# Reshaping a minibinder for a TfoX domain protein, swap by swap

The target is a TfoX N-terminal domain-containing protein from Microbacteriaceae.

Target sequence: MTDSPSVAFDLLTTQLLDDPDLDVSVTVTGLHVRGRLFAYLDDDALVVDLPRSRAADLVERGVAAPVVAGRAEPKGSWVSIADAEDWPELASEAHQFVGEPAVGMDS

Starting binder sequence: NPERRRRMRRIMTIILVLIVARYLRKEIRASGDREKATAEAIAVLEGIYAYLKAHAAPENAQEGKDLMIEYISLL

Here is the predicted structure of the unmutated complex.
Amino acid sequence: MTDSPSVAFDLLTTQLLDDPDLDVSVTVTGLHVRGRLFAYLDDDALVVDLPRSRAADLVERGVAAPVVAGRAEPKGSWVSIADAEDWPELASEAHQFVGEPAVGMDS
Amino acid sequence: NPERRRRMRRIMTIILVLIVARYLRKEIRASGDREKATAEAIAVLEGIYAYLKAHAAPENAQEGKDLMIEYISLL
Repeated sequence: MTDSPSVAFDLLTTQLLDDPDLDVSVTVTGLHVRGRLFAYLDDDALVVDLPRSRAADLVERGVAAPVVAGRAEPKGSWVSIADAEDWPELASEAHQFVGEPAVGMDS
Repeated sequence: NPERRRRMRRIMTIILVLIVARYLRKEIRASGDREKATAEAIAVLEGIYAYLKAHAAPENAQEGKDLMIEYISLL
């Protein structure tokens, strides 16, 4: 709770890297699953790639802010999460979403 | 468990590098003299690499150096 955003992100990163089954890696752009960027820290907020409907819901509820241009092409939509208490759950959602094999429309 | 210990040592090196890289980026962003701030960041990098060479496995020290240099080069 009282940790800085950087510390909170580093703890999240450590947790994700410590489970080799998650296939998480770190690059200069952020956290990747199966080679795809799903999360990164920018301006003291966690930016995550979530399904478009989920992202829109979080923005409407004030939990997230929209991100105009992310560091890579998103699978769904990038949103920015300022409250670090929300980061573990939302990073896990982004990890699952981005790590899923792509499916066709209405599959 | 030797595999778990190797994994944790690698993770600790990565986390150290991320901490340093974010600090250096913050300092450069706040600076009115980007060339001077970049030179100071390079000096810090040299010190961190010396620490990694002394305390980390060679492959982790090299991975950490490469990640840090790449992060700084994008400034």

Nothing here is measured in a lab: the structures are computed, and each effect is judged from the predicted interface.

## 1. What happens with isoleucine 15 to valine, isoleucine 19 to valine and arginine 22 to phenylalanine?

Predicted binding is far weaker, so the starting design remains the current lead. All three swaps sit on the binder's first helix. There, Ile15 rests against the target's Asp10 and Thr13, Ile19 grazes Asp10, and Arg22 forms a salt bridge with that same aspartate.

The mutant cannot be placed reliably on the target. Losing a charge pair while shrinking its neighbors is a plausible cause, though the effects cannot be separated.

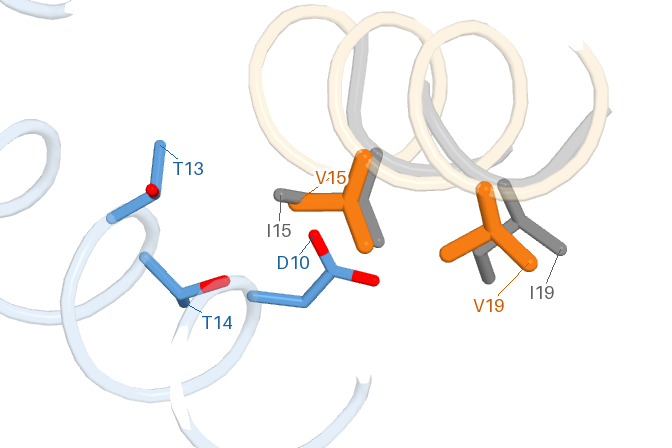
Isoleucines 15 and 19 to valine, overlaid on the earlier pose near target Asp10, Thr13 and Thr14, with old side chains gray, new ones orange and target residues blue. These views use one predicted model apiece and draw its polar contacts as dashes; a bond that most other predictions lack is treated as absent in the text.

## 2. What about isoleucine 11 to methionine, arginine 22 to lysine and glutamate 70 to tyrosine?

The calculation strongly disfavors this mutant, and it is dropped. In the current lead, Ile11 nestles against the target's Thr14, Leu17 and Asp18, Arg22 pairs with target Asp10, and Glu70, on the third helix, lies against target Val28. The swaps alter three parts of the interface at once, and without a trustworthy pose none can be singled out.

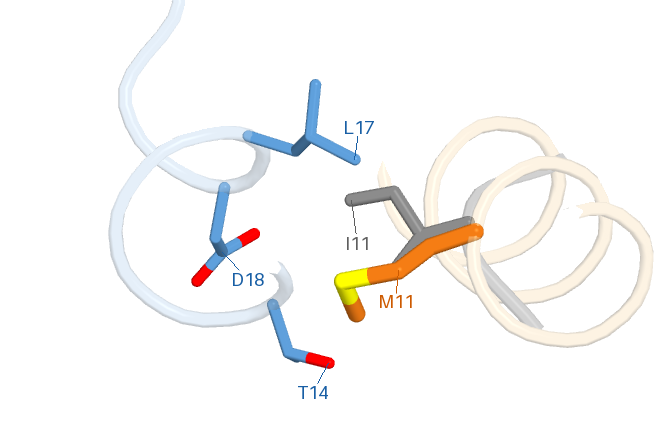
Isoleucine 11 to methionine, overlaid on the earlier pose beside target Thr14, Leu17 and Asp18.

## 3. What does isoleucine 19 to arginine do alone?

This swap is predicted to strengthen binding greatly, and the mutant becomes the current lead. Where isoleucine only brushes the target's Asp10, arginine forms a salt bridge. Its long, positively charged side chain likely suits a carboxylate much better than a hydrocarbon does.

Elsewhere, binder Arg4 gains a salt bridge to target Asp18, Leu18 meets target Val28, and Arg22 hydrogen-bonds to target Ser6. Binder Ile14 and Tyr71 ease away from target Leu17 and Val28, respectively.

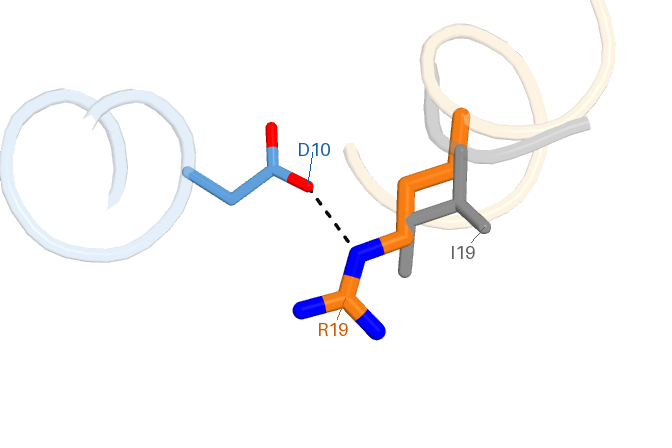
Isoleucine 19 to arginine, beside target Asp10.

## 4. How do isoleucine 14 to valine, arginine 19 to aspartate and leucine 67 to phenylalanine fare?

Predicted binding is much weaker, and the current lead stands. Before the swaps, binder Ile14 and Leu67 lean on Val26 and Thr27 in a target strand, while Arg19 pairs with target Asp10. The new pose is uncertain. Aspartate would put one negative charge near another, a likely penalty, though the two hydrophobic swaps may also contribute.

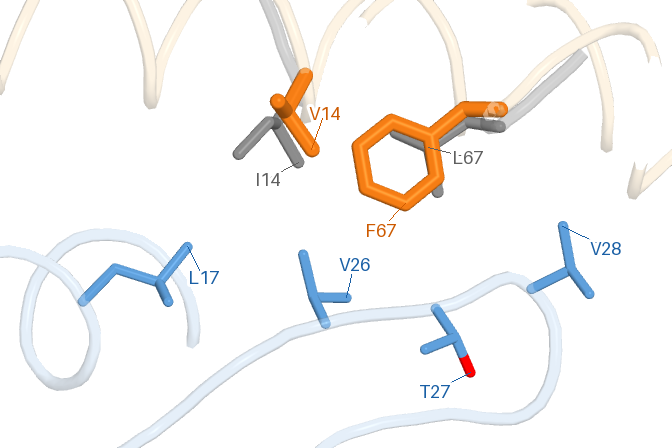
Leucine 67 to phenylalanine and isoleucine 14 to valine, with target Leu17, Val26, Thr27 and Val28.

## 5. What comes of arginine 19 to alanine?

The swap is predicted to weaken binding sharply and is not kept. Alanine hardly reaches the target's Asp10, so the salt bridge disappears, as does binder Arg22's hydrogen bond to target Ser6. Binder Glu70 and Leu74 gain contact with target Thr27 and Val28, apparently too little to compensate. As a single swap, this is direct support for arginine's value here.

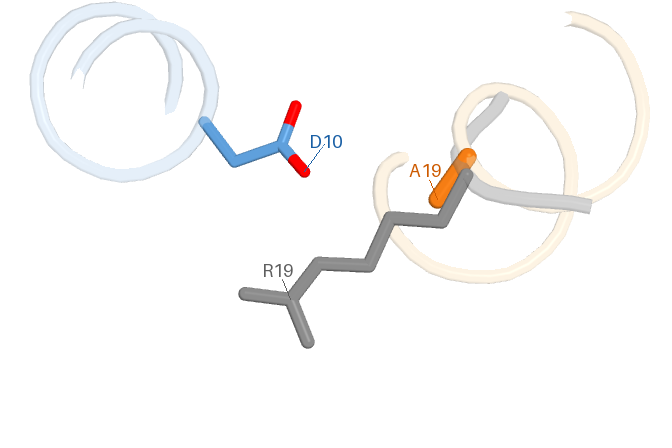
Arginine 19 to alanine, beside target Asp10.

## 6. What follows from methionine 8 to glutamate, arginine 19 to lysine and arginine 22 to lysine?

This mutant is heavily disfavored by the calculation and set aside. In the current lead, both arginines pair with target Asp10, Arg22 also bonds to target Ser6, and Met8 skims target Thr14 and Asp18.

No dependable pose emerges. Lysine keeps the charge but lacks arginine's broad hydrogen-bonding head, and the new glutamate could repel Asp18. Either might matter.

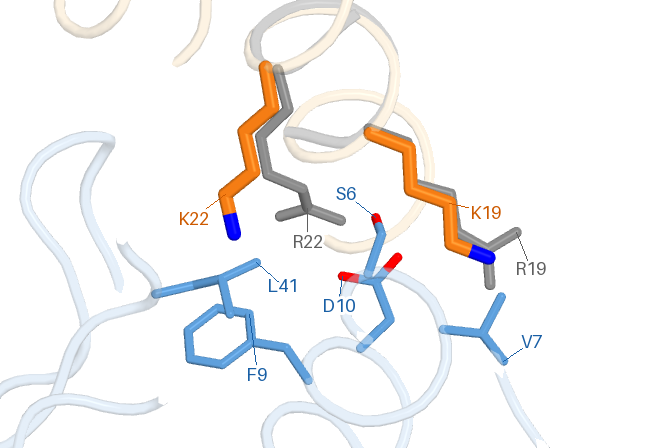
Arginines 22 and 19 to lysine, overlaid on the earlier pose near target Ser6, Asp10 and Leu41.

## 7. How about arginine 19 to methionine, glutamine 62 to glutamate and lysine 65 to arginine?

Predicted binding is far weaker, leaving the current lead in place. Methionine only grazes target Asp10, with no salt bridge, and binder Arg22 loses its bond to target Ser6. Positions 62 and 65, on the third helix, make no lasting target contact before or after. That points toward position 19 without isolating it.

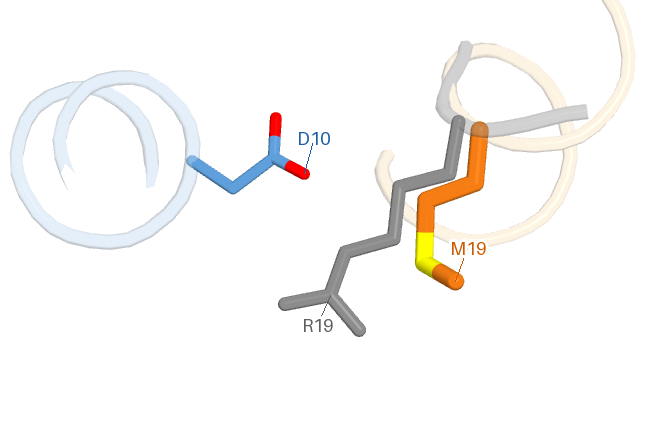
Arginine 19 to methionine, beside target Asp10.

## 8. What do isoleucine 11 to alanine, isoleucine 15 to asparagine and glutamate 70 to asparagine do?

Together they are predicted to weaken binding greatly, and none is retained. In the current lead, the two isoleucines cover a helical stretch of the target from Asp10 to Asp18, and Glu70 meets target Val28. The mutant has no reliable placement, perhaps because small alanine and polar asparagine remove too much hydrophobic surface.

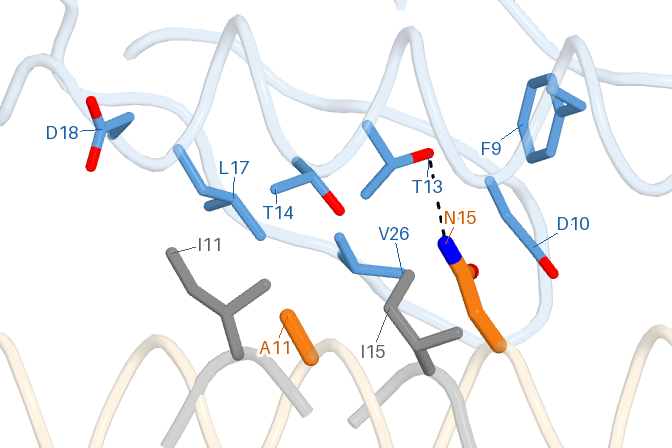
Isoleucine 15 to asparagine and isoleucine 11 to alanine, near target Asp10, Thr13, Thr14, Leu17 and Asp18.

## 9. Where do isoleucine 11 to valine, tyrosine 71 to tryptophan and leucine 74 to alanine take the design?

Predicted binding is weaker, so the current lead stays. Valine holds on to the target's Thr14 and Leu17 but loses Asp18. On the third helix, tryptophan sits more fully against target Val28 than tyrosine does, while alanine gives up leucine's faint contact there.

Binder Arg25 also moves away from the similarly charged target Arg71. The trimmed side chains may cost more than these changes return.

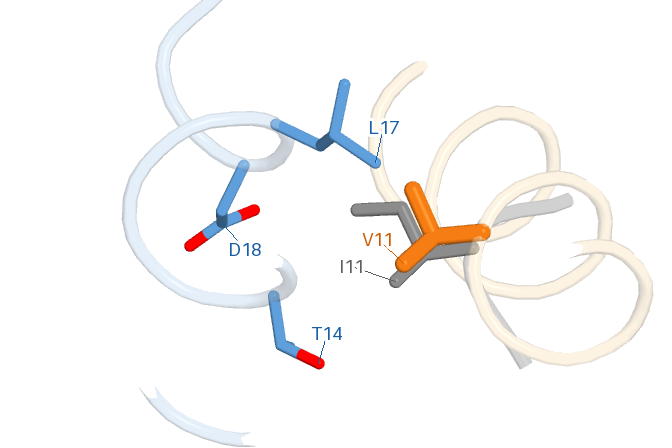
Isoleucine 11 to valine, with target Thr14, Leu17 and Asp18.

## 10. What is the effect of isoleucine 15 to tyrosine?

The calculation strongly disfavors it, and isoleucine stays. Tyrosine still meets target Asp10 but trades Thr13 for Leu11 and Thr14. Binder Ile14 and Leu18 both leave target Val26, touching target Leu17 and Asp10 instead, and Arg19 gains a hydrogen bond to the backbone of target Ser6.

The bulky ring seems to shift the helix off the target strand. New contacts do not necessarily make up for those they displace.

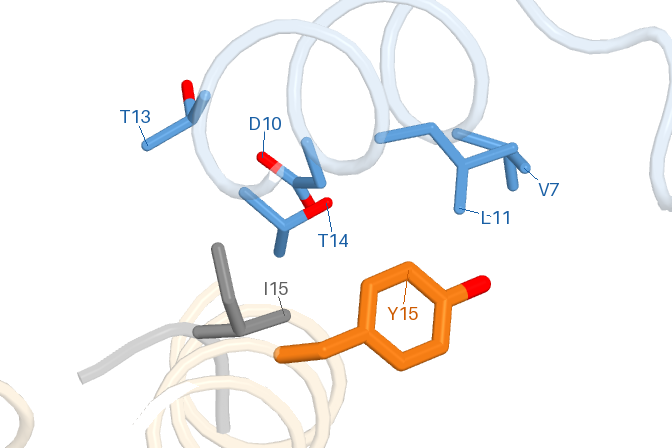
Isoleucine 15 to tyrosine, near target Asp10, Leu11, Thr13 and Thr14.

## 11. What happens with isoleucine 48 to leucine?

Predicted binding is essentially unchanged, and the swap is not carried forward. Position 48 lies on the binder's second helix, where neither side chain has a persistent target contact. Exchanging similar hydrophobic residues there probably leaves the binding face intact.

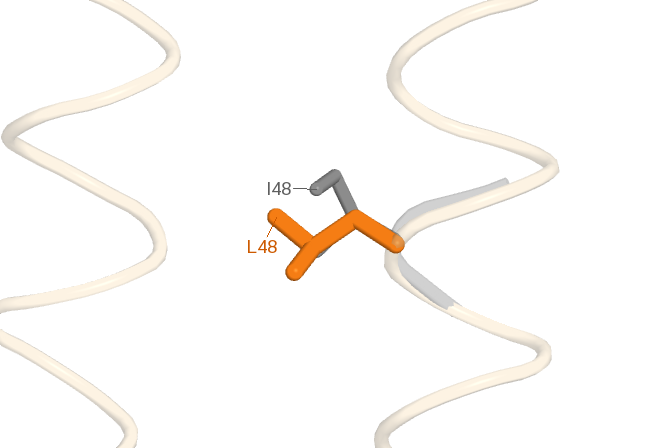
Isoleucine 48 to leucine, with no target residue near enough to draw.

## 12. How do arginine 19 to methionine, alanine 30 to lysine and tyrosine 71 to phenylalanine fare?

Predicted binding is stronger, and all three swaps enter the current lead. Phenylalanine settles against target Val28, which tyrosine only skims. Binder Leu74 joins it, and Glu70 gains a hydrogen bond to Val28's backbone. Position 30, on the first helix, has no steady target contact either way.

Methionine again forfeits the salt bridge to target Asp10, and binder Arg22 loses target Ser6. A closer fit of the third helix plausibly outweighs those losses, although phenylalanine cannot be credited alone.

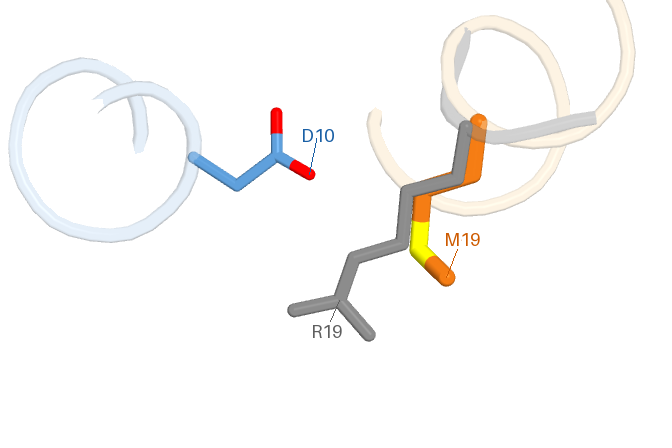
Arginine 19 to methionine, next to target Asp10.

## 13. What about arginine 7 to lysine, isoleucine 15 to lysine and arginine 22 to valine?

These first-helix swaps are predicted to weaken binding severely and are dropped. In the current lead, Arg7 holds target Asp18 through a salt bridge and a backbone hydrogen bond, and also touches target Pro20. Ile15 covers target Asp10 and Thr13, while Arg22 pairs with Asp10. The mutant's pose is unresolved, possibly because the partners of both aspartates change together.

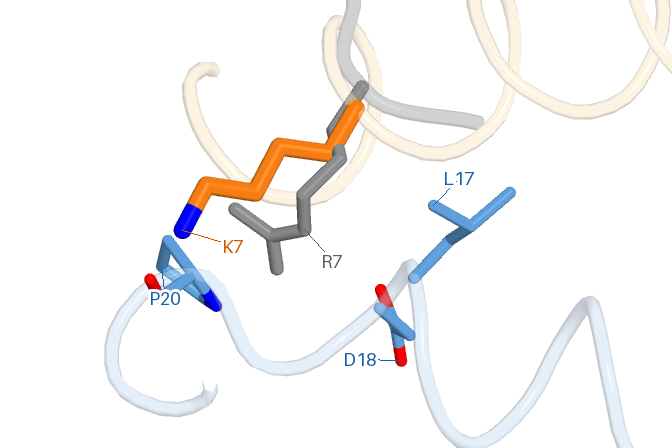
Arginine 7 to lysine, overlaid on the earlier pose by target Leu17, Asp18 and Pro20.

## 14. What does glutamate 70 to alanine do alone?

Predicted binding is far weaker, so glutamate stays. Binder Glu70 both lies against the target's Val28 and hydrogen-bonds to its backbone. Alanine's methyl group cannot make that bond and scarcely reaches the valine. The loss likely reflects the missing bond, the reduced packing, or both.

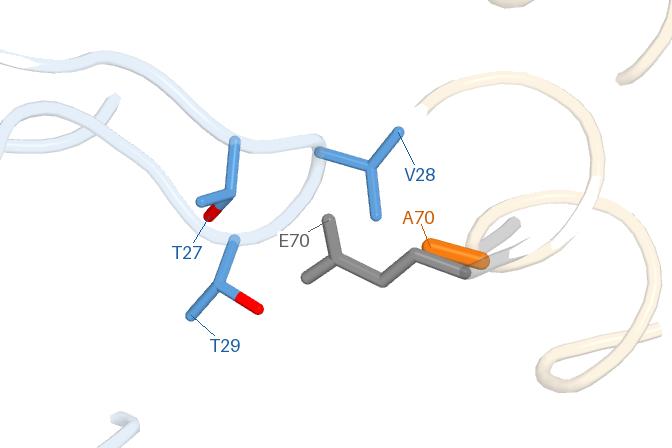
Glutamate 70 to alanine, with target Thr27, Val28 and Thr29.

## 15. What comes of isoleucine 11 to methionine, arginine 22 to glycine and leucine 74 to phenylalanine?

The calculation disfavors this mutant by a wide margin, and the current lead holds. The swaps alter Ile11's fit against target Thr14, Leu17 and Asp18, remove Arg22's bridge to target Asp10, and enlarge a side chain facing target Val28. Glycine may also loosen the helix, but with no credible pose the cause remains open.

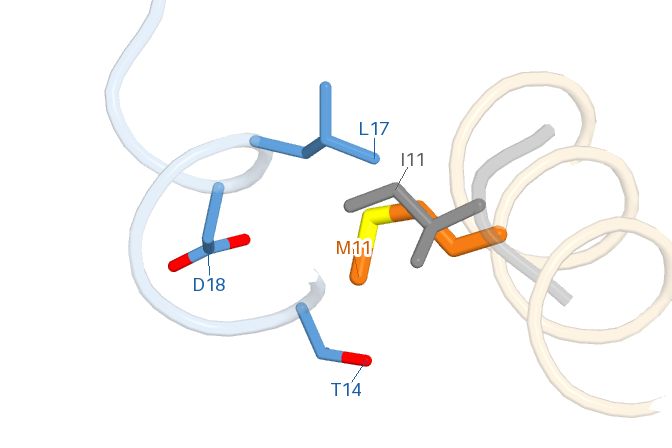
Isoleucine 11 to methionine, near target Thr14, Leu17 and Asp18.

## 16. How about isoleucine 11 to threonine, isoleucine 14 to threonine and glutamate 70 to alanine?

Predicted binding is much weaker, and the mutant is discarded. In the current lead, both isoleucines touch target Leu17, Ile14 also reaches target Val26, and Glu70 bonds to target Val28. The new contacts are uncertain. Polar threonines probably suit this greasy patch poorly, but alanine at position 70 already causes a large predicted loss by itself.

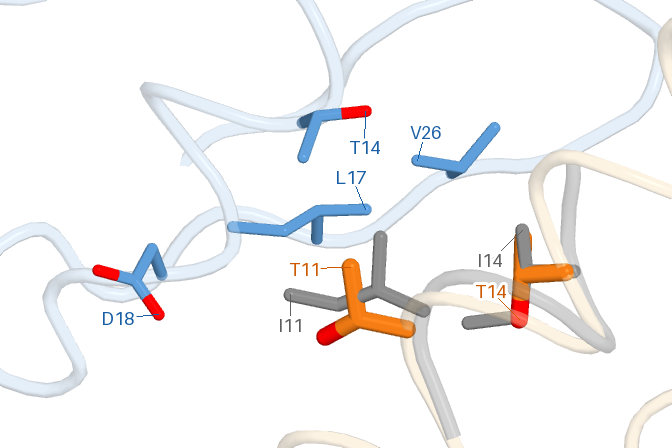
Isoleucines 11 and 14 to threonine, with target Thr14, Leu17, Asp18 and Val26.

## 17. What follows from methionine 19 to arginine, arginine 25 to lysine and threonine 38 to isoleucine?

The calculation favors this mutant, which becomes the current lead. Arginine replaces methionine's glancing contact with a salt bridge to target Asp10, and binder Arg22 regains its bond to target Ser6.

Position 25 trades a light touch on target Val28 for a spot near target Arg71, where like charges offer no obvious benefit. Position 38, on the second helix, stays off the interface. The restored arginine is the likeliest contributor, though it is not isolated here.

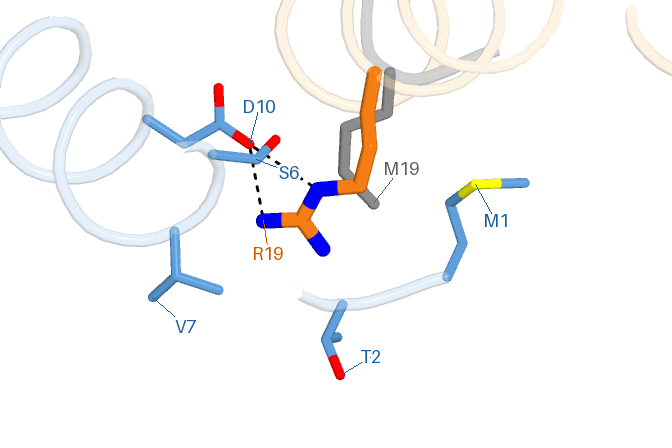
Methionine 19 to arginine, near target Ser6, Val7 and Asp10.

## 18. What do arginine 19 to glutamine, alanine 21 to leucine and glutamate 40 to alanine do?

Predicted binding is about the same, and the current lead is kept. Glutamine replaces the salt bridge to target Asp10 with a hydrogen bond. Binder Leu21 now brushes target Val28 as Leu18 loses it, and position 40, on the second helix, remains without a steady contact. A neutral hydrogen-bond donor may therefore serve at position 19, at least in this company.

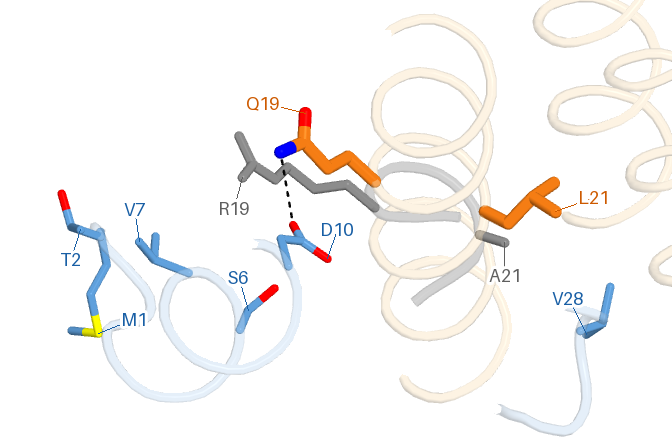
Arginine 19 to glutamine and alanine 21 to leucine, near target Ser6, Asp10 and Val28.

## 19. What happens with isoleucine 15 to leucine, leucine 18 to isoleucine and leucine 67 to valine?

The swaps are predicted to weaken binding greatly and are not adopted. Position 15 keeps target Asp10 and Thr13. Position 18 keeps target Val26 but trades Val28 for Thr27, while position 67 leaves Thr27 and only grazes Val28.

Binder Met8 gains contact with target Thr14, but Ile14 loses target Val26, Leu74 loses target Val28, and Glu70's bond to the target backbone breaks. Even conservative changes in shape appear able to unsettle the fit along this strand.

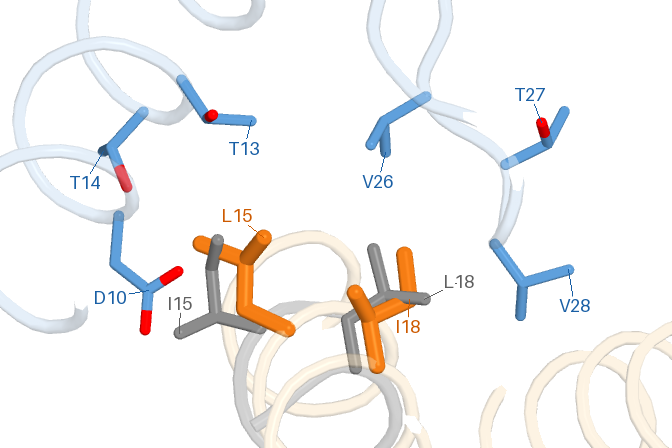
Leucine 18 to isoleucine and isoleucine 15 to leucine, near target Asp10, Thr13, Val26, Thr27 and Val28.

## What does this target want from a binder?

The best design is mutant 17, with a confidently modelled interface and far stronger predicted binding than the start. It carries isoleucine 19 to arginine, arginine 25 to lysine, alanine 30 to lysine, threonine 38 to isoleucine and tyrosine 71 to phenylalanine.

Final sequence: NPERRRRMRRIMTIILVLRVARYLKKEIRKSGDREKAIAEAIAVLEGIYAYLKAHAAPENAQEGKDLMIEFISLL

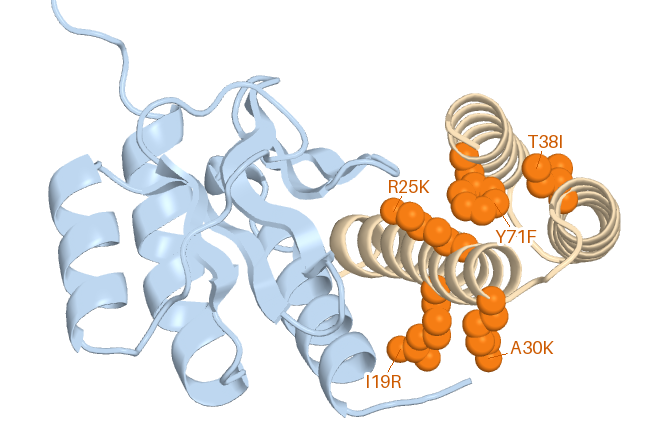
The final complex, with the target pale blue, the binder pale orange and side chains that differ from the start as orange spheres.

The predictions favor a first helix that offers positive charges to the target's aspartates. Binder Arg19 and Arg22 engage target Asp10, while Arg4 and Arg7 engage target Asp18. Arginine has the clearest support at position 19, although glutamine and methionine are each tolerated in one combination. Binder Lys26 also pairs with target Asp3 and Asp44, and Arg29 with target Asp43, but no swap probes those contacts.

They also favor closely fitting hydrophobic side chains: binder Ile11 and Ile15 against the target helix, and Ile14, Leu18 and Leu67 against the target's Val26 and Thr27. Around target Val28, the preferred set is binder Phe71 and Leu74 for packing, with Glu70 bonding to the target backbone.

The clearest things to avoid, each disfavored as a single swap, are alanine at position 19 or 70 and tyrosine at position 15. Every mutant that replaces binder Ile11, Ile14, Arg22 or Leu67 also has weaker predicted binding, though always alongside other swaps, so keeping those residues is the cautious choice.